# Minibinder edits against an Acidithiobacillus PemK-like protein

The target was a PemK-like protein from Acidithiobacillus.

Target sequence: MNIERMDPGDVVYGPFPAKVIKDATKMNHYCLVLSVDRDSGLFLAAIGTSNHIDSSPLPTELLVSRQEDIRKAKLKKPTRFDVSEMAWLSADVFVECGNIRFSQKLIYGFFKSCKAAGLLKEEEYD

Starting binder sequence: FAERVLRVMDEAGDFFRRKLREIRADAVREGLSPAEVRRRIEQAKREAIAYLRRGLLEIARSL

The two are predicted to dock like this:
């Protein structure tokens, strides 16, 4: 997709970096856009998963499971975004979906997941 | 609250952009090898994540 259309809080679909698998159809994931560099065409992403939905989400995972939220984010099914797994990815190979900016609740949930991942307390940890 | 979080996310992208501009300038000026450029970019990726974490921490401290 065009990096100029990408903003933090967007949901996009494409390959997460995995060099061990040649089958690209198993590499595609919904990803949550965390930051964007329009000069390089790179964006920071948290990986999403909809597999094993019967498992409870970890505290480090932002769950998008309400039907209205799924529809507005343009997901096809409930998705968990693991904010403990961040990577800079190329926008060229991704497809635009929706976003989570419509919900203060989801943005707060993202913040709580980062807190659970230790991101907000890293400086205080011995 | 939500706008502060989104703003920090934007700022991390700006930070990364500035780092990459510095690396590209240094590569030209100093004749850096492709391997050294790649190494500096990987470090910039980690620094941008740390920048994002620090911004979120500041929001948490203000709550």
């Amino acid at each position: 997709m065009n990096i100029e259309r990408m903003d933090p809080g967007d949901v996009v679909y494409g390959p997460f970096p995995a060099k061990v698998i040649k089958d690209a159809t198993k590499m595609n994931h919904y990803c949550l856009v965390l930051s964007v560099d329009r000069d390089s065409g790179l964006f920071l992403a948290a990986i999403g998963t909809s597999n094993h939905i019967d498992s409870s989400p970890l505290p480090t995972e932002l769950l998008v499971s309400r039907q209205e939220d799924i529809r507005k984010a343009k997901l096809k099914k409930p998705t968990r975004f693991d904010v403990s797994e961040m990577a800079w990815l190329s926008a060229d190979v991704f497809v635009e979906c929706g976003n989570i900016r419509f919900s203060q609740k989801l943005i707060y949930g993202f913040f709580k997941s980062c807190k659970a991942a230790g991101l907000l307390k890293e400086e205080e940890y011995d | 609250f939500a706008e502060r979080v989104l703003r920090v996310m934007d700022e991390a992208g700006d930070f990364f952009r500035r780092k990459l501009r510095e690396i590209r300038a240094d590569a030209v000026r100093e004749g850096l090898s492709p391997a050294e450029v790649r190494r500096r970019i990987e470090q910039a990726k980690r620094e941008a994540i740390a920048y994002l974490r620090r911004g979120l921490l500041e929001i948490a401290r203000s709550l």

All structures and outcomes here were computed, not measured, and real binding may differ from these predictions.

## F to M at position 1 and D to L at position 10

The mutant with these two binder edits outperformed the starting design in silico and became the reference. At the binder's N-terminus, F1 had packed against target Y108 and F111, whereas M1 kept only Y108. In helix 1, L10 lay against target P8 as D10 had, and leucine plausibly suited that nonpolar ring better than a carboxylate did. Binder G13 also gained a backbone hydrogen bond to target S35. Neither edit could be credited alone.

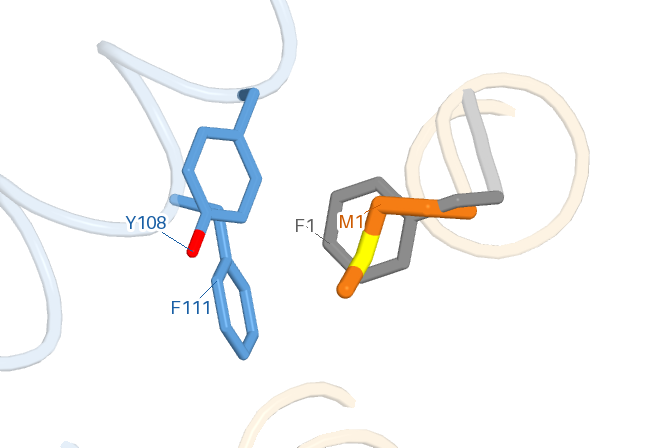
F to M at position 1 beside target Y108 and F111, with the old side chain in gray, the new one in orange and target residues in blue. The close-ups each come from a single predicted structure, whose polar contacts are dashed; the text goes by what most predictions agree on, which may be fewer bonds.

## A to G at position 48

This edit in binder helix 2 was predicted to be beneficial, and the mutant took over as the reference. A48 had rested on target W88, which G48 only grazed. Elsewhere, binder L52 gained packing against target L34, and binder R61 formed a salt bridge with target E122. Removing the methyl group may have let the helix settle differently around the bulky tryptophan.

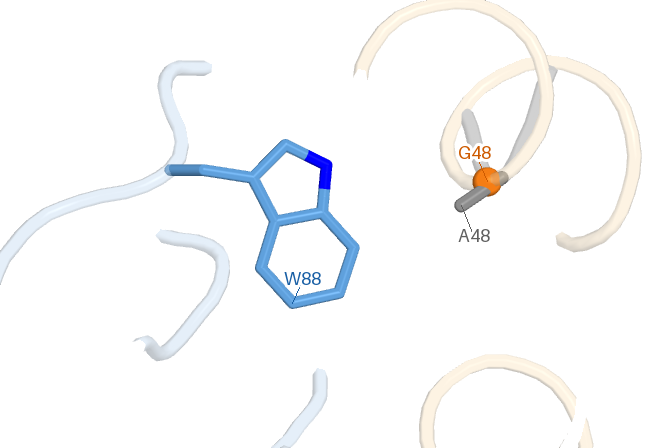
A to G at position 48, with target W88.

## A to G at position 12

Glycine at this helix 1 position was predicted to be neutral and was not carried forward. Both alanine and glycine made only marginal contact with target S35, so the methyl group probably contributed little. Binder G13 lost its backbone hydrogen bond to S35, while binder L57 picked up target E122.

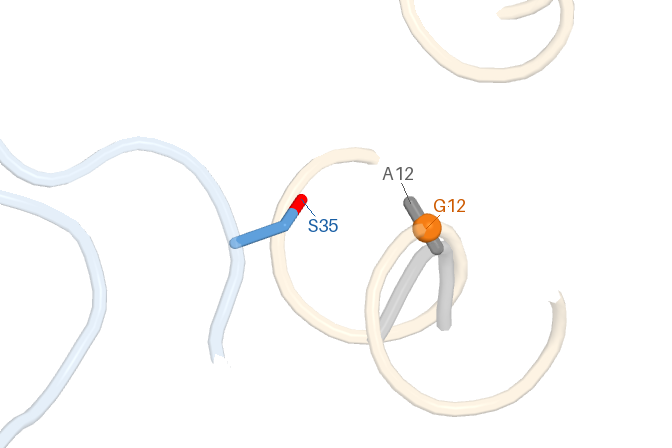
A to G at position 12, with target S35.

## A to N at position 2

With asparagine at the start of helix 1, the mutant underperformed the reference in silico and was dropped. N2 retained the packing of A2 against target Q104 and I107 and added a hydrogen bond to the Q104 backbone. Binder R53 reached target M86, but binder L56 lost target F111. The larger side chain may have shifted the binder enough to outweigh the new bond.

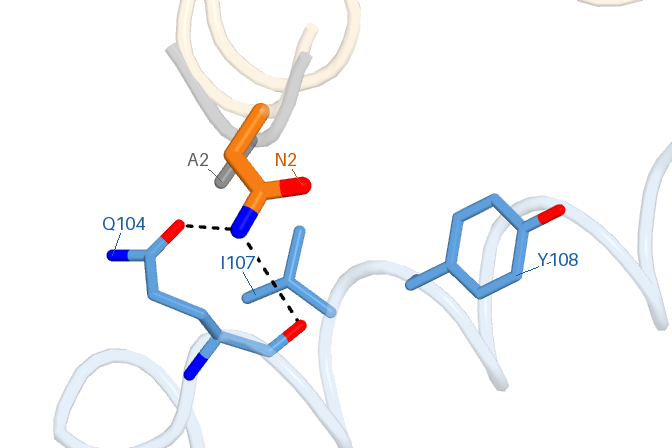
A to N at position 2, with target Q104, I107 and Y108.

## R to N at position 21 and I to R at position 59

Predicted affinity was far lower for this double mutant, so the reference stayed. In helix 1, R21 had formed a salt bridge with target D39, and in helix 2, I59 had packed against target F111. Neither replacement held a stable contact. Binder A2 also lost target Q104 and the R61 salt bridge disappeared, although binder L6 gained target P8. Removing a charge pair and placing a charge beside an aromatic patch could each have hurt, but their effects were not separated.

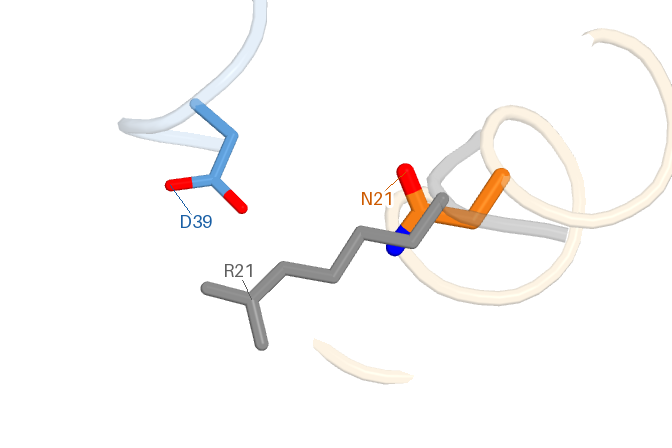
R to N at position 21, with target D39.

## R to K at position 17

Lysine here in helix 1 left predicted affinity about the same, and the reference kept R17. K17 lay against target D37 and D39 just as arginine had, consistent with a swap between long, positively charged side chains.

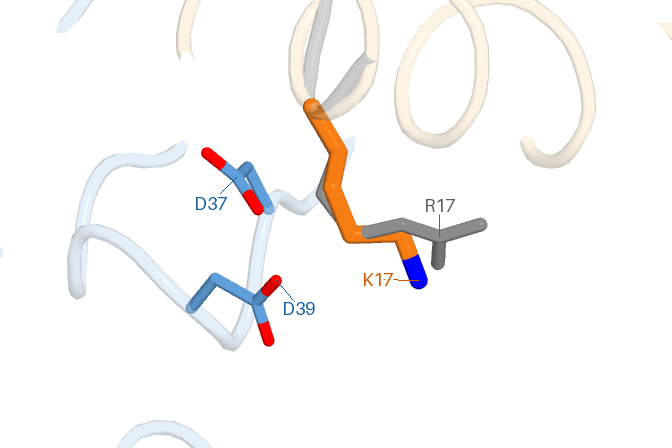
R to K at position 17, with target D37 and D39.

## I to L at position 49

This helix 2 mutant was predicted to bind far worse and was discarded. I49 had packed against L44, M86 and W88, a hydrophobic patch on the target. With leucine, the binder could not be placed reliably, so there were no new contacts to interpret. The two residues are equal in size but branch at different carbons, which suggested that the site depended on shape as well as hydrophobicity.

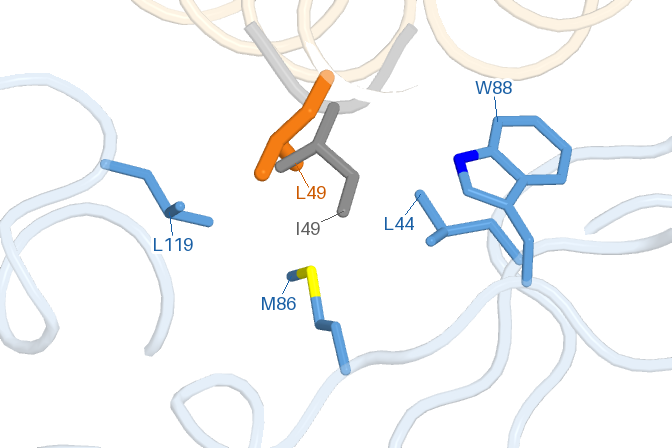
I to L at position 49, with target L44, M86, W88 and L119.

## R to E at position 17

Reversing the charge at this position was predicted to be neutral, and the edit was not kept. E17 still packed against target D37 and D39, now with like charges close together, and binder A2 lost target Q104. The contacts did not explain why the expected repulsion went unpenalized. Since arginine, lysine and glutamate fared alike, charge seemed to matter little here.

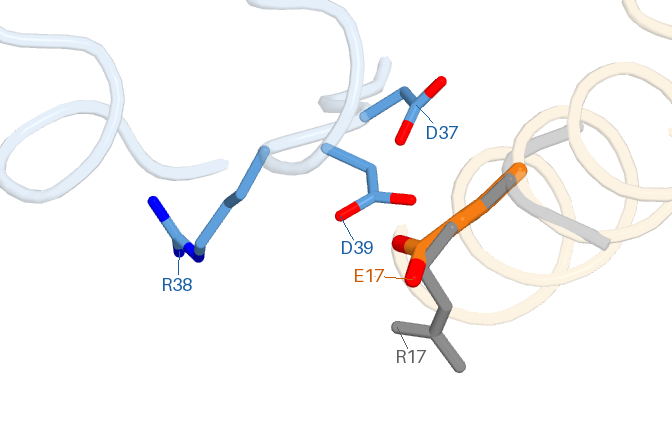
R to E at position 17, with target D37, R38 and D39.

## M to Y at position 9 and L to F at position 63

The mutant carrying both aromatic residues underperformed the reference by a wide margin in silico and was rejected. In helix 1, M9 had packed against target P8, L34 and F110, with a backbone hydrogen bond to S35. L63, at the binder's C-terminus, had touched target F111. No trustworthy binding arrangement emerged for the mutant. A rigid tyrosine may not have fitted where flexible methionine did, though F63 could also have been responsible.

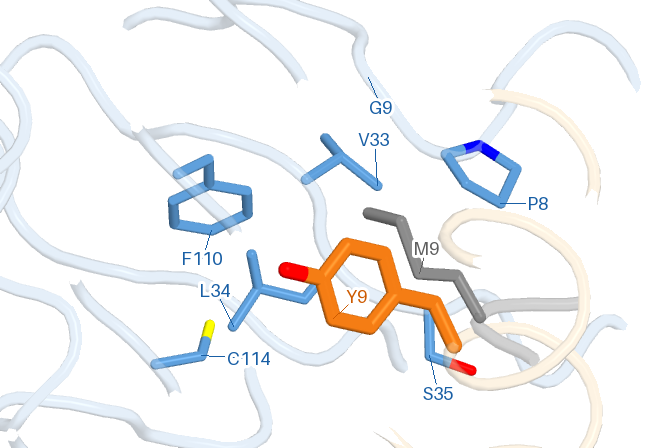
M to Y at position 9, with target P8, G9, V33, L34, S35, F110 and C114.

## L to K at position 20

This helix 1 edit was predicted to be deleterious, leaving the reference unchanged. L20 had only brushed target D37 and S40, whereas K20 made a salt bridge with D37 and a hydrogen bond to S40. Binder L6 gained target P8, but binder I49 lost target W88 and binder A2 lost target Q104. Polar bonds must compete with water, and these may have been too weak to repay the lost packing.

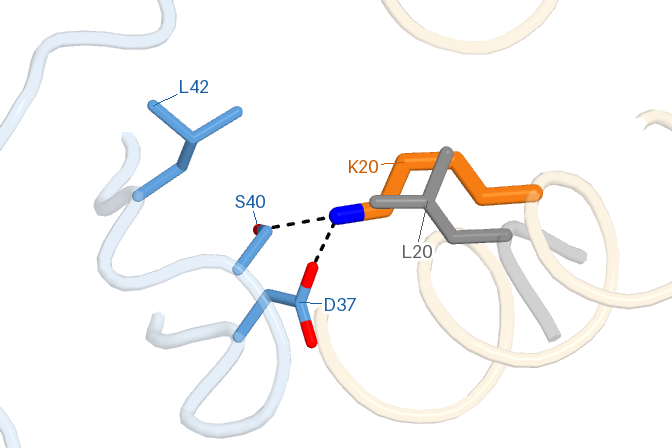
L to K at position 20, with target D37, S40 and L42.

## V to I at position 5

The isoleucine mutant was predicted to bind better and became the new reference. Early in helix 1, I5 packed against the same target residues as V5, namely I107, F110 and F111. Its extra carbon probably filled this hydrophobic patch more fully while preserving valine's branching near the backbone. Elsewhere, binder L57 gained target E122, and binder M1 lost a contact with target F111.

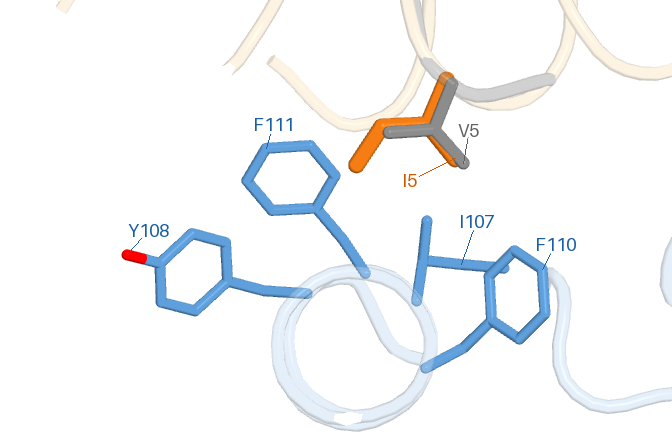
V to I at position 5, with target I107, Y108, F110 and F111.

## L to G at position 52 and I to V at position 59

Together, these helix 2 edits were predicted to be strongly deleterious, and neither was retained. L52 had packed against target L34 and I59 against target F111, but the mutant's position on the target was too uncertain to assign contacts. Both edits removed nonpolar bulk, and glycine may also have loosened the helix. The share of each remained unknown.

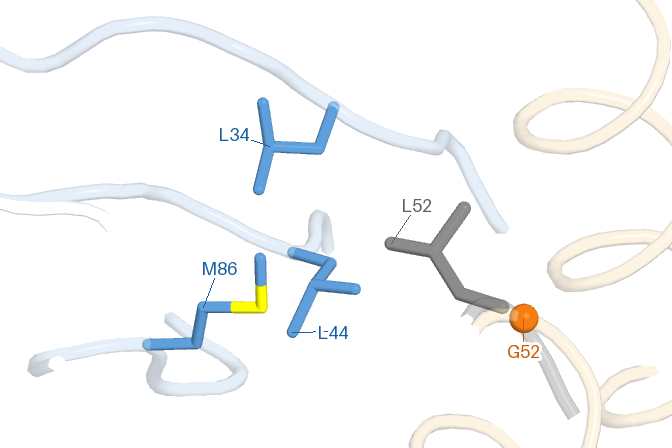
L to G at position 52, with target L34, L44 and M86.

## L to F at position 10 and R to K at position 53

This mutant performed about as well as the reference in silico and did not replace it. F10 lay against target P8 as L10 had. In helix 2, R53 had sat near the like-charged target K121, whereas K53 packed against target L119. Binder I5 also gained target Y108. Both edits preserved the general chemistry of their positions, which may explain the similar result.

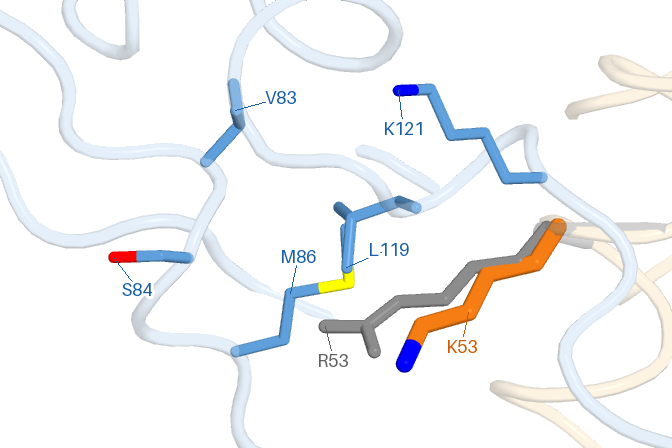
R to K at position 53, with target V83, S84, M86, L119 and K121.

## L to A at position 6

Predicted affinity was lower with alanine at this helix 1 position, so L6 stayed. Leucine had packed against target R101, whose side chain offers a nonpolar stretch below its charged tip. A6 made no lasting contact with the target, probably because it was too short to reach.

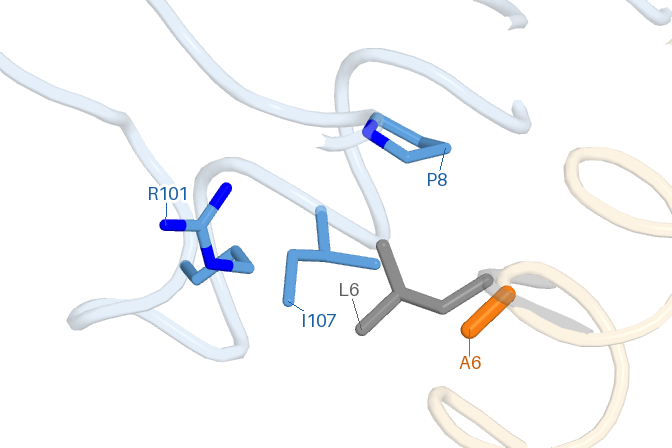
L to A at position 6, with target P8, R101 and I107.

## A to L at position 2

The leucine mutant was predicted to bind worse than the reference and was set aside. A2 had touched target Q104 and I107, while L2 kept only I107. Binder R53 gained target M86 and K121, but binder I5, L6 and L56 lost target I107, R101 and F110, respectively. Polar asparagine and nonpolar leucine had both underperformed here, pointing to limited room as the likely cause.

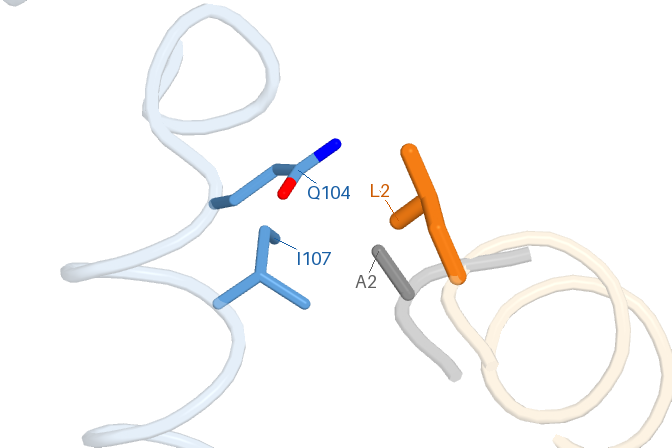
A to L at position 2, with target Q104 and I107.

## R to N at position 53

Asparagine in this part of helix 2 was predicted to be neutral, and the reference kept R53. N53 packed against target G118 and removed the positive charge near target K121. The lack of a gain suggested that this repulsion had cost little.

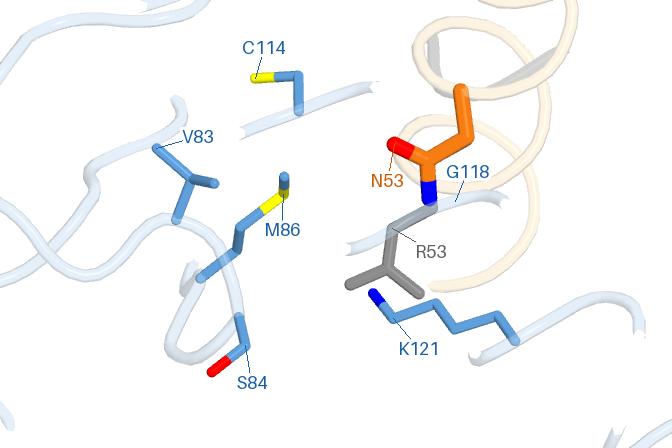
R to N at position 53, with target V83, S84, M86, C114, G118 and K121.

## Final design

The best design overall carried F to M at position 1, V to I at position 5, D to L at position 10 and A to G at position 48. It far outperformed the starting design in silico, and its interface was predicted with confidence.

Final binder sequence: MAERILRVMLEAGDFFRRKLREIRADAVREGLSPAEVRRRIEQAKREGIAYLRRGLLEIARSL

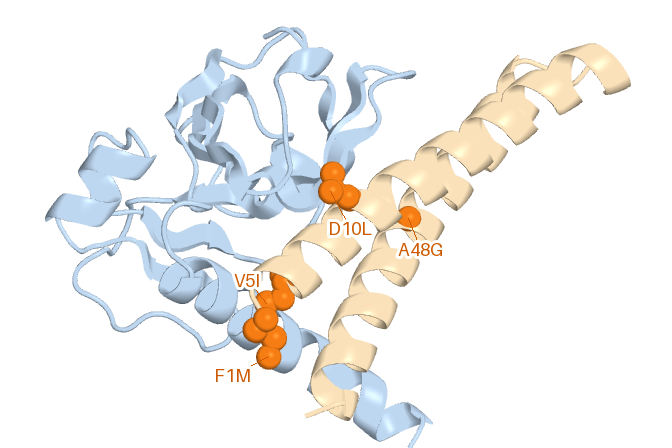
The whole final complex, with the target in pale blue, the binder in pale orange and side chains that differ from the start as orange spheres.

## What the predictions favored for this target

The predictions favored closely fitted nonpolar side chains on both binder helices. Binder I5, L56, I59 and A60 covered the target's helical patch around I107, F110, F111 and C114, with isoleucine preferred over valine at position 5. Binder M9 and L52 met target L34, while binder F16 and I49 packed around target W88. Position 49 favored isoleucine over leucine, and position 6 favored leucine over alanine against target R101. Small residues suited positions 2 (alanine) and 48 (glycine).

The final design also held salt bridges from binder R21 and R61 to target D39 and E122, and backbone hydrogen bonds from binder M9 and G13 to target S35 and from binder K45 to target W88, although none was tested in isolation. Positions 12, 17 and 53 tolerated the replacements tried.

The predictions argued against enlarging position 2, trimming position 6, changing the branching at position 49, and adding polar bonds at the expense of packing, as at positions 2 and 20. Aromatic residues at 9 and 63, smaller residues at 52 and 59, and N21 with R59 were also best avoided, though these were judged only in pairs.